The target is an SMP-30/gluconolactonase/LRE family protein from Alphaproteobacteria.

Target sequence: MAAYSRDCMIQRDMANPHVIAVRCVAPVGALLGEGPIWDPRIDRLIFVDIKGGKIFVHDPETETTEAIAAPWMVSALGLRRRGGYVCASKEGFGRLSIENGAVILDPIVNPEANIPRNRFNDGKVDLAGGFWAGTMDDADVGAAAGAWWRLSPSGAAARIDDGFHVTNGPAFDADRGVVYFTDSARRIVFSAECAADGFRDKRVFAEFAESDGYPDGMDIDREGCLWIAFWDGACVRRLSPAGKRLEETPLPVPRPTSIALVGDRAFVTSARIGLSAEQKAAHPLSGGLFELELAAPLSAEPKYFEG

Starting minibinder: MSVLERIKEFLSDGSLENLEEIKEMLEKMGASPEEIYEVLDELMDYAEEVMAENPPDDPRYESAKKSVREYNFDFRF

Folding the sequences together gives this model.
């Protein structure tokens, strides 16, 4: 453990707390676990199994997890100010609630209804009360057929970027006015200036080698550092706003998918899809939910969809 | 006969060039997500057996190799 001098605390507004423990807290075996969000209104971590058609509700206090059918390939959730969630699914953008142990989906608009091969992938509530979600060609991740869409609070969907293979993120740094978003198949994380209806000045923030695996879902901490799960990288990495790797945390599964920071913890989803029988035997916790214990609280303030 | 067994009969040569078509067929037949991915996993195991049983210059080896690579690539994320 690195020692911190009190004399350096003022000039060290830097502390990158180490992940001090990793464990599986829900061995749910998701085909494609994704989209973790913390709901502070009920003190639950919510995440999806896109390909398994489920939503999971995890109670970290009791370490119990409820699985609820959601047969629309729900891929991303955001907190909704008026209650429940905003979501992306095979039905497009919608409102989602969990009532009496059942998922209720109320569609808003499907901006890609005429592209049956595409599905939504990752998404996040933005800084202006909207909801971003990206699409991808679900049959061919090598096709640049994916787009980023923004759902406004009014219910209108607008395309904000296109030409993506596998959309992941975004993560929004409110203090710096920066958004990060990923094309996982290209191993590129972009950054851009936040704007009211999208972004400006997109640039390459980080590029990864084949040996790193694929950058997947992400979250931003309150110091402005980006946490990224690496599919086929068996790890989560923390990067500075300059793109420097500050920390790498191994996971006991090859396919971590996404991460949510919650106070002094982080939750990491994973996938078992596409693993051989041998890989599944070697990594029996694949598709589970992992908890990372942090040395200090790092989560940023929650963001709400205003529609 | 199970949906899984019907697909295995259809793809007896280890060629999985049309994995999206196989997935769509399984969906139309009413297979659950778990059943779909069990079939795809079994087909990957089969493709690996075809590779093990044939020399690298055999067309069946190349077809099976392509299928394994596409499964690992196209059924990620």
């Amino acid at each position: 453990m690195a020692a911190y001098s009190r004399d350096c605390m003022i000039q060290r507004d830097m502390a990158n707390p180490h992940v001090i423990a990793v464990r599986c807290v829900a061995p749910v075996g998701a085909l494609l676990g994704e989209g973790p969000i913390w709901d502070p209104r009920i003190d639950r971590l919510i995440f999806v199994d896109i390909k398994g058609g489920k939503i999971f509700v995890h109670d970290p206090e009791t370490e119990t997890t409820e699985a609820i059918a959601a047969p629309w390939m729900v891929s991303a959730l955001g907190l909704r100010r008026r209650g429940g969630y905003v979501c992306a699914s095979k039905e497009g953008f919608g409102r989602l609630s969990i009532e009496n142990g059942a998922v209720i989906l109320d569609p808003i608009v499907n901006p890609e209804a005429n592209i049956p091969r595409n599905r939504f992938n990752d998404g996040k509530v933005d800084l202006a009360g909207g909801f971003w979600a990206g699409t991808m060609d679900d049959a061919d991740v090598g096709a640049a057929a994916g787009a980023w869409w923004r759902l406004s609070p009014s219910g209108a969907a607008a395309r904000i970027d296109d030409g993506f293979h596998v959309t992941n993120g975004p993560a929004f740094d409110a203090d710096r006015g920066v958004v990060y978003f990923t094309d996982s198949a290209r191993r590129i994380v972009f950054s851009a200036e936040c704007a009211a209806d999208g972004f400006r000045d997109k640039r390459v923030f980080a590029e990864f080698a084949e040996s790193d695996g694929y950058p997947d879902g992400m979250d931003i901490d309150r110091e402005g550092c980006l946490w990224i799960a690496f599919w086929d990288g068996a790890c989560v990495r923390r990067l500075s706003p300059a793109g420097k790797r500050l920390e790498e945390t191994p996971l006991p599964v090859p396919r971590p998918t996404s991460i949510a920071l919650v106070g002094d913890r982080a939750f990491v989803t994973s996938a078992r899809i596409g693993l051989s029988a041998e890989q599944k035997a070697a990594h029996p916790l694949s598709g589970g939910l992992f908890e990372l214990e942090l040395a200090a609280p790092l989560s940023a303030e929650p963001k709400y969809f205003e529609g | 006969m199970s949906v899984l067994e019907r697909i295995k009969e259809f793809l007896s040569d280890g060629s999985l060039e049309n994995l999206e078509e196989i997935k769509e067929m399984l969906e139309k037949m009413g297979a659950s997500p778990e059943e779909i991915y069990e079939v795809l996993d079994e087909l990957m195991d089969y493709a690996e057996e075809v590779m093990a049983e044939n020399p690298p210059d055999d067309p069946r080896y190349e077809s099976a190799k392509k299928s394994v690579r596409e499964y690992n690539f196209d059924f990620r994320f």

The structures and binding effects described here may be plausible, but all are computed rather than measured.

The first variant changes binder Lys23 to Glu, Pro33 to Glu and Phe77 to Arg. Predicted affinity is lower than for the starting design, which remains the reference. Originally, Lys23 forms a salt bridge with target Asp138, Pro33 rests on target Gly52, and Phe77 nestles among target Val166, Ser184, Tyr214 and Trp231. The variant cannot be placed reliably, but Arg may suit that partly aromatic patch poorly.

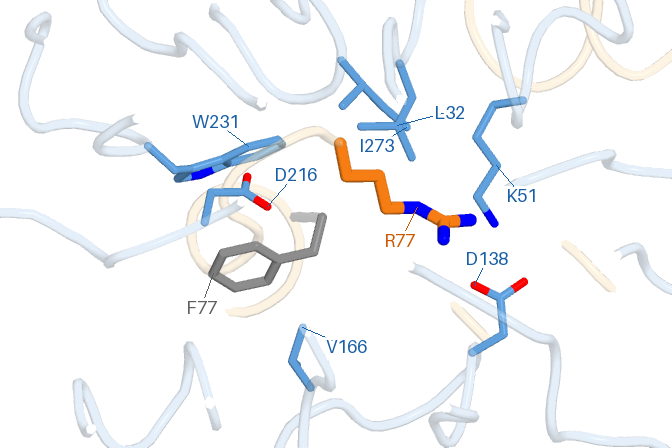
Phe77 to Arg, overlaid on the earlier pose near target Val166 and Trp231, with the old side chain gray, the new one orange and target residues blue. Each close-up shows one of several predicted models, with close polar atoms joined by dashes; some don't hold up in repeat predictions, and the text doesn't count them.

With Tyr37 to Glu, Tyr71 to Gln and Asn72 to Thr, the modelled interaction gets weaker. In the reference, Tyr37 on helix 3 lies against target Leu31, Lys51 and Ile273, while Tyr71 on helix 4 meets target Gly274. No dependable pose emerges, though losing both rings probably removes useful packing.

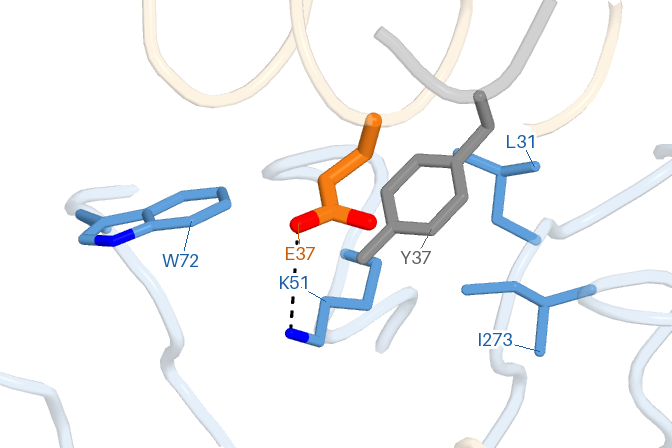
Tyr37 to Glu, beside target Leu31, Lys51, Trp72 and Ile273.

Combining Glu34 to Arg, Asp41 to Pro and Asn72 to His gives a poorer predicted binder, with an uncertain position on the target. Proline cannot keep the salt bridge from Asp41 to target Lys280 and may distort helix 3. Arg34 would also bring positive charge near target Lys54 and Arg272.

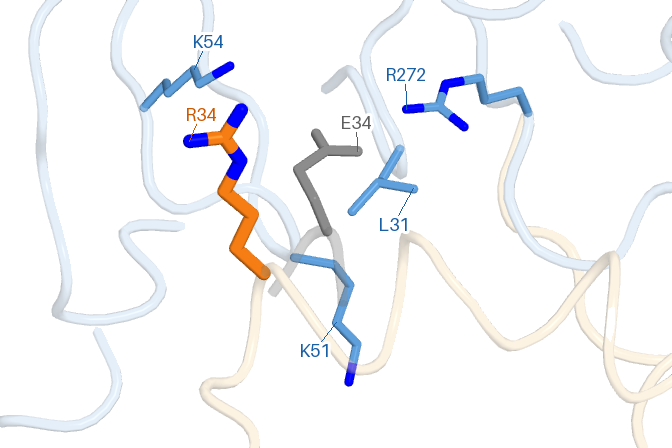
Glu34 to Arg, overlaid on the earlier pose near target Lys54 and Arg272.

Changing Asp74 to His on helix 4 leaves predicted affinity about the same, and the reference stays. Asp74 sits near the like charge of target Asp140, whereas His contacts that residue and hydrogen bonds to the backbone of target Ala139. The chemistry looks more comfortable, yet brings no clear gain.

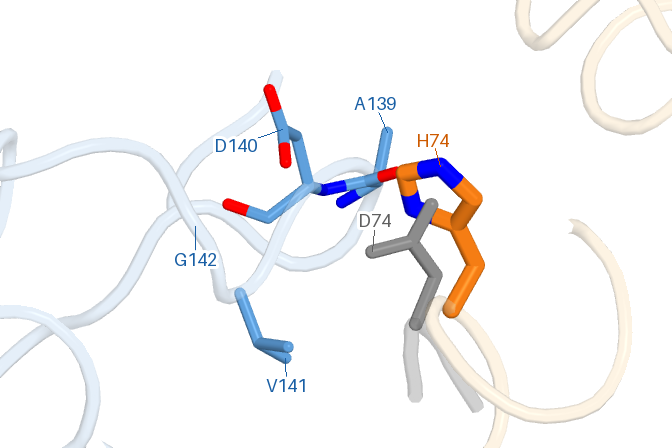
Asp74 to His, beside target Ala139, Asp140 and Val141.

Together, Pro33 to Asp, Tyr37 to Glu and Arg76 to Asn are computed to be unfavorable. Arg76, in the binder's terminal loop, originally lies along target Tyr214 and Trp231. Shortening it while removing the Tyr37 ring may cost packing in separate places, although the new contacts cannot be determined.

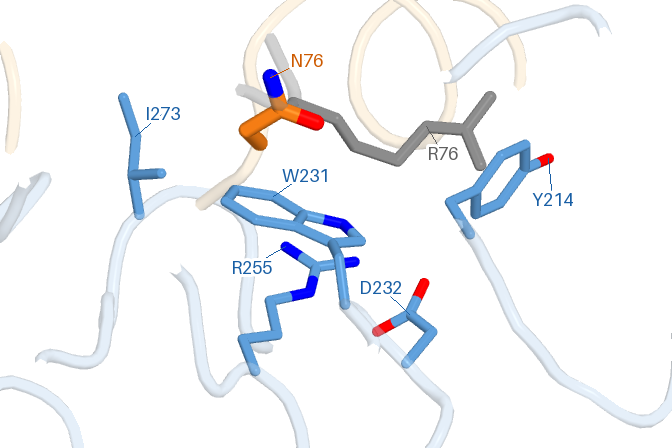
Arg76 to Asn, overlaid on the earlier pose near target Tyr214 and Trp231.

After Tyr37 to Glu and Asn72 to Asp, predicted affinity decreases. Asn72 only grazes target Arg255 and Gly274, so the likelier cause is a charge replacing the ring against hydrophobic target Leu31 and Ile273. Without a trustworthy pose, that remains an inference.

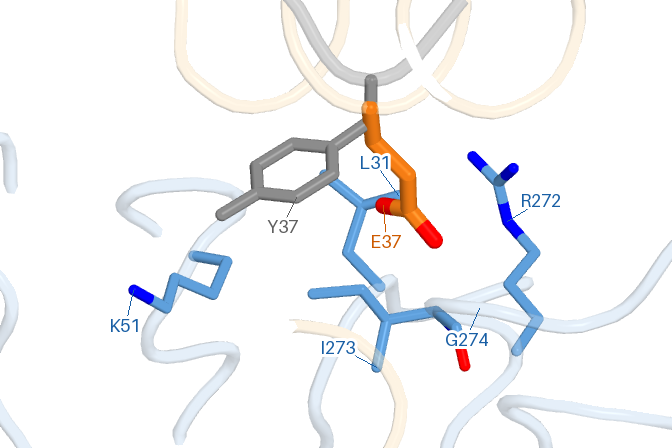
Tyr37 to Glu, overlaid on the earlier pose near target Leu31, Lys51 and Ile273.

Pairing Asp74 to His with Arg76 to Ala increases predicted affinity, and both replacements enter the reference. His74 hydrogen bonds to the target backbone at Asp138 and Ala139, and binder Leu16 reaches target Asp140. Ala76 gives up arginine's hydrogen bond to target Tyr214 but still touches target Trp231. Since His74 alone is neutral, Ala76 appears to help in this setting, perhaps by letting His74 settle against the target loop.

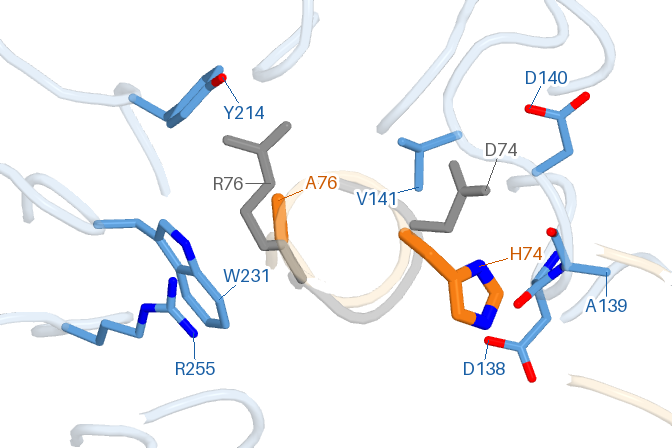
Asp74 to His and Arg76 to Ala, with target Asp138, Ala139, Tyr214 and Trp231.

The variant carrying Glu20 to Asn, Tyr37 to Ile and Phe75 to Leu is a poorer predicted binder. Beforehand, Glu20 contacts target Ala139, and both aromatic residues meet target Ile273. The new arrangement is unclear, but Ile37, though hydrophobic, may cover less surface than tyrosine.

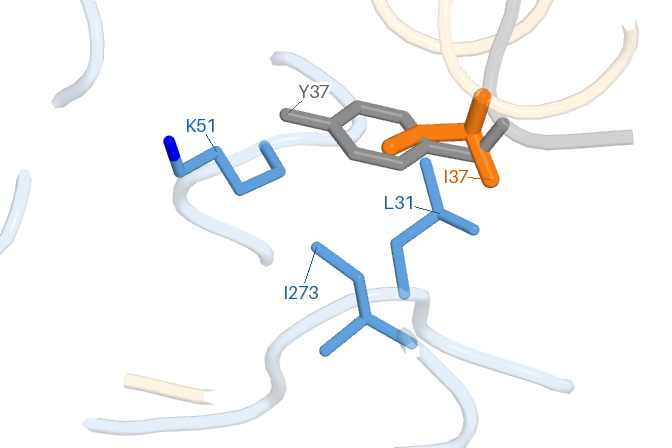
Tyr37 to Ile, beside target Leu31, Lys51 and Ile273.

With Glu34 to Ala and Asp41 to Ser, predicted affinity is far lower. These helix 3 acids form salt bridges with target Lys54 and Lys280, respectively. No reliable placement results, plausibly because neither new side chain can complement those positive charges.

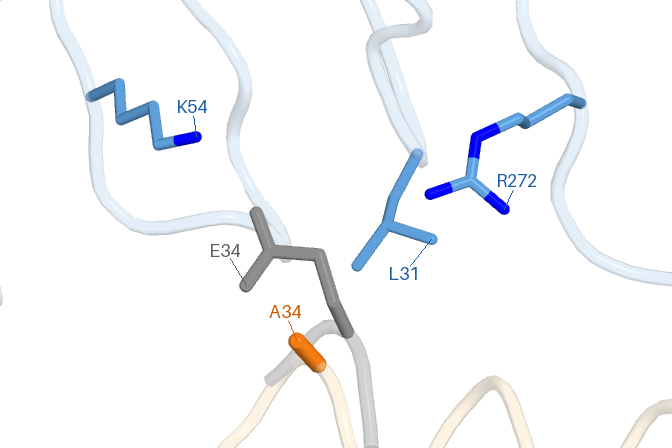
Glu34 to Ala, overlaid on the earlier pose near target Leu31, Lys54 and Arg272.

Changing Asp45 to Glu, Phe73 to Glu and Phe77 to Arg makes the modelled interaction much weaker. In the reference, Asp45 makes little contact, but Phe73 covers target Val141 and Gly142, and Phe77 occupies the patch around target Trp231. Charges probably fit these surfaces badly, though the pose is too uncertain to confirm it.

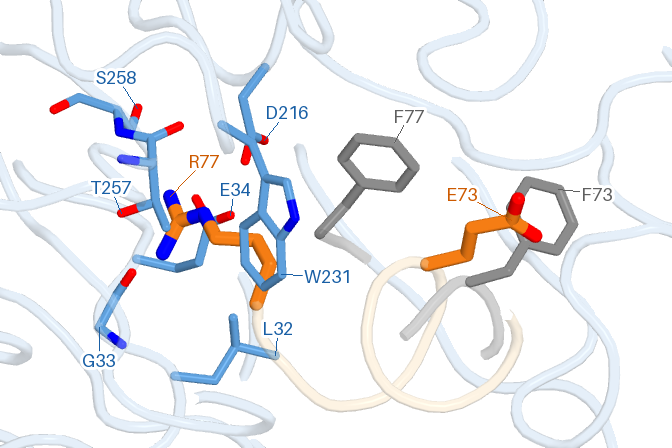
Phe77 to Arg and Phe73 to Glu, overlaid on the earlier pose with target Leu32, Asp216 and Trp231.

On its own, Phe75 to Val is computed to be favorable and joins the reference. The smaller helix 4 side chain still meets target Ile273. Elsewhere, binder Glu38 gains salt bridges to target Arg272 and Lys280, while binder Glu20, Tyr71 and His74 give up some contacts. Less bulk may allow a shift that brings helix 3 toward those basic residues.

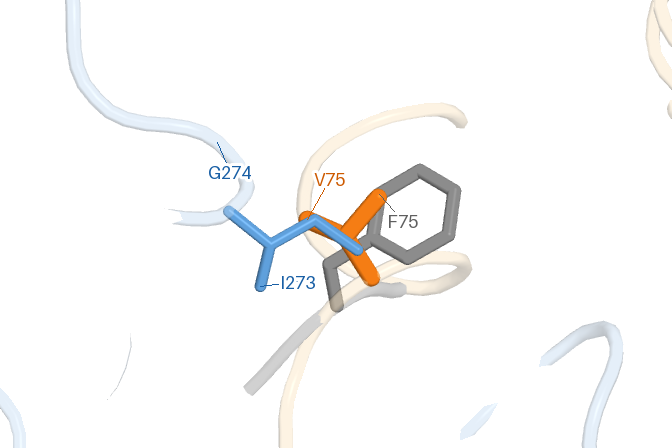
Phe75 to Val, beside target Ile273 and Gly274.

Next come Glu38 to Asp, Val39 to Ile and Asn72 to Gln. Predicted affinity is higher, and all three are kept. Unlike Asn, Gln72 hydrogen bonds to target Arg255 and the backbone of target Gly274, presumably thanks to its extra length. Asp38 retains only the bridge to target Arg272 in this model, residue 39 makes no lasting target contact, and binder Asp45 now meets target Ala277. Gln72 is a plausible contributor, but its effect is not isolated.

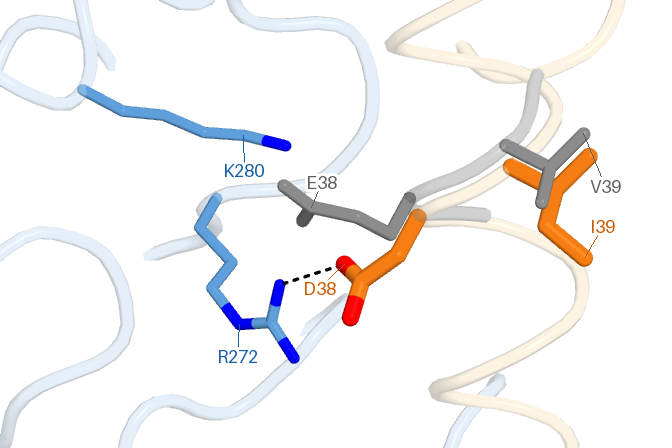
Glu38 to Asp and Val39 to Ile, with target Arg272 and Lys280.

Ile7 to Leu, Ile36 to Val and Ala76 to Arg leave predicted affinity essentially unchanged, so none is kept. Positions 7 and 36 make no steady contact with the target. Where Ala76 now touches target Val141, Arg regains target Tyr214 and Trp231, but binder Gln72 loses its hydrogen bonds. The gains and losses may cancel.

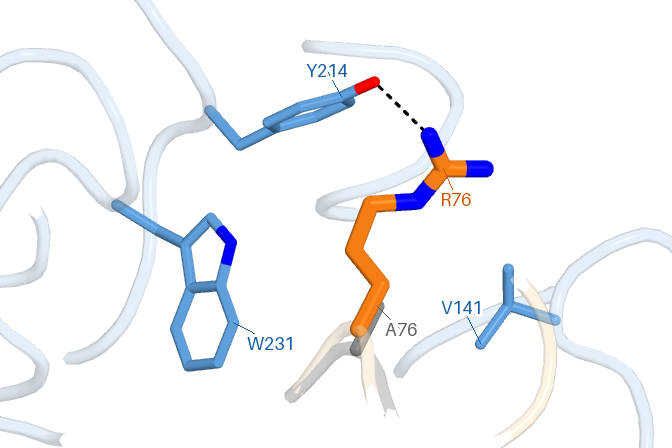
Ala76 to Arg, beside target Val141, Tyr214 and Trp231.

When Ala76 to Arg comes with Lys65 to Glu and Glu70 to Gln, the modelled interaction gets stronger, and this variant becomes the reference. Arg76 spans target Val141, Tyr214 and Trp231 and hydrogen bonds to the tyrosine, while binder Gln72 keeps its bonds. Residue 65 stays out of steady contact, and Gln70 brushes target Ala139 and Asp140. Removing a negative charge near that aspartate may help, but the contributions cannot be separated.

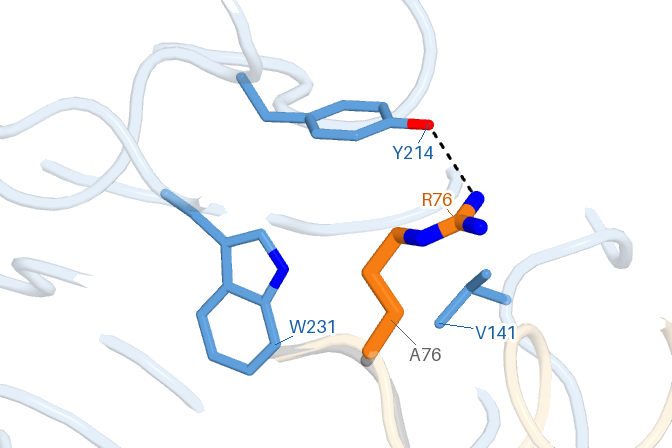
Ala76 to Arg, with target Val141, Tyr214 and Trp231.

Replacing Glu34 with Gly sharply decreases predicted affinity. Although near the like charge of target Asp49, Glu34 rests on target Leu31 and pairs with target Lys54. Gly offers only a backbone hydrogen bond to target Lys51, and binder Tyr37 also slips off target Leu31. New contacts elsewhere apparently cannot compensate, and glycine may loosen the helix too.

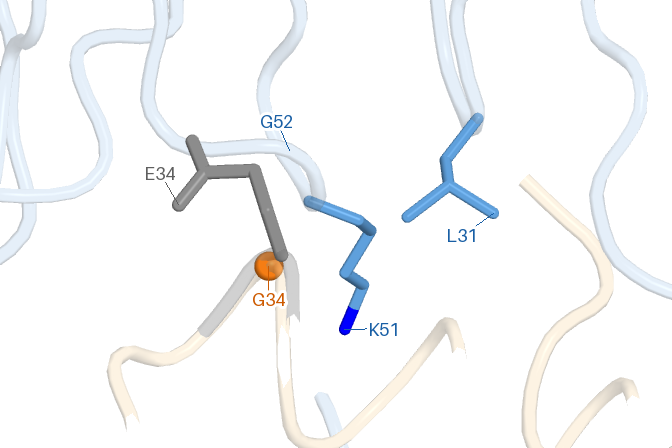
Glu34 to Gly, with the old binder overlaid on the new pose near target Leu31, Lys51 and Gly52.

Asp38 to Ala yields a much poorer predicted binder. In the current reference, Asp38 bridges target Arg272 and Lys280, whereas Ala merely grazes target Leu31. Binder Asp45 picks up the lysine and neighboring contacts rearrange, suggesting that the acid at 38 helps position helix 3.

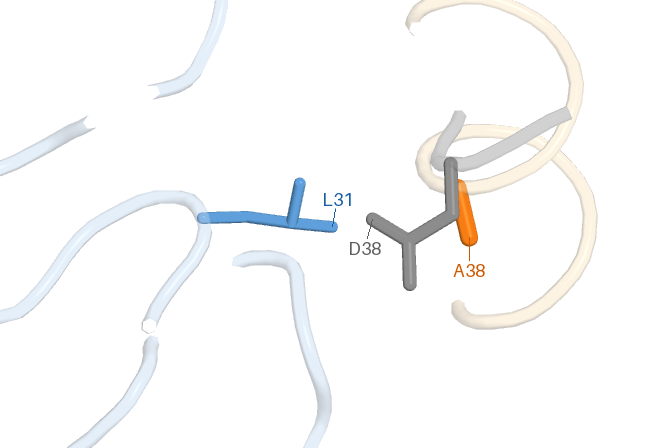
Asp38 to Ala, with the old binder overlaid on the new pose near target Leu31.

Gln70 to Phe is computed to be strongly unfavorable. Both side chains only skim the target around Ala139, so their own contacts do not explain the drop. However, binder Gln72 loses its bond to target Arg255, and binder His74 lets go of target Ala139. The bulky ring may disturb how helix 4 sits.

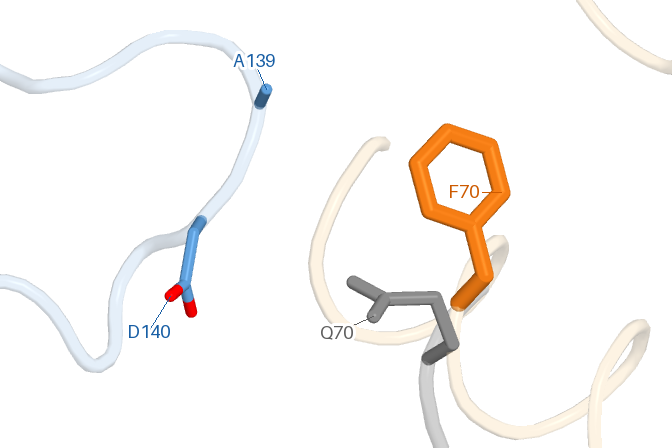
Gln70 to Phe, beside target Ala139 and Asp140.

The best design overall carries Glu38 to Asp, Val39 to Ile, Lys65 to Glu, Glu70 to Gln, Asn72 to Gln, Asp74 to His and Phe75 to Val, with the original Arg76 restored. It is a far better predicted binder than the start, and its interface is modelled with confidence.

Final sequence: MSVLERIKEFLSDGSLENLEEIKEMLEKMGASPEEIYDILDELMDYAEEVMAENPPDDPRYESAEKSVRQYQFHVRF

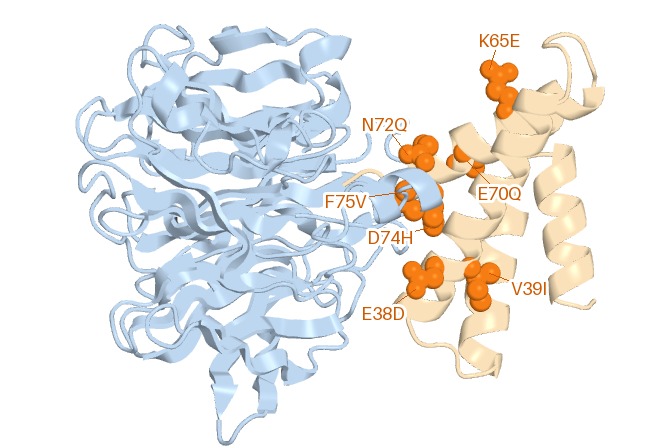
The whole final complex, with the target pale blue, the binder pale orange and side chains that differ from the start as orange spheres.

Against this target, the predictions favor an acidic face on binder helix 3, with Glu34 meeting target Lys54, Asp38 meeting target Arg272 and Lys280, and Asp41 sharing that last lysine. Among these acids, Tyr37 supplies a broad ring against target Leu31, Lys51 and Ile273.

On helix 4 and the tail, they favor hydrogen bonding side chains at Gln72 and His74, a compact hydrophobic Val75, and aromatic rings at Phe73 and Phe77 for the surfaces around target Val141 and Trp231. Position 76 depends on context, with Ala and Arg each appearing in an improved variant.

The predictions argue most directly against removing the acid at 34 or 38 and against Phe at 70. On the weaker evidence of combined replacements, also avoid charges at 37, 73 and 77, and proline within helix 3.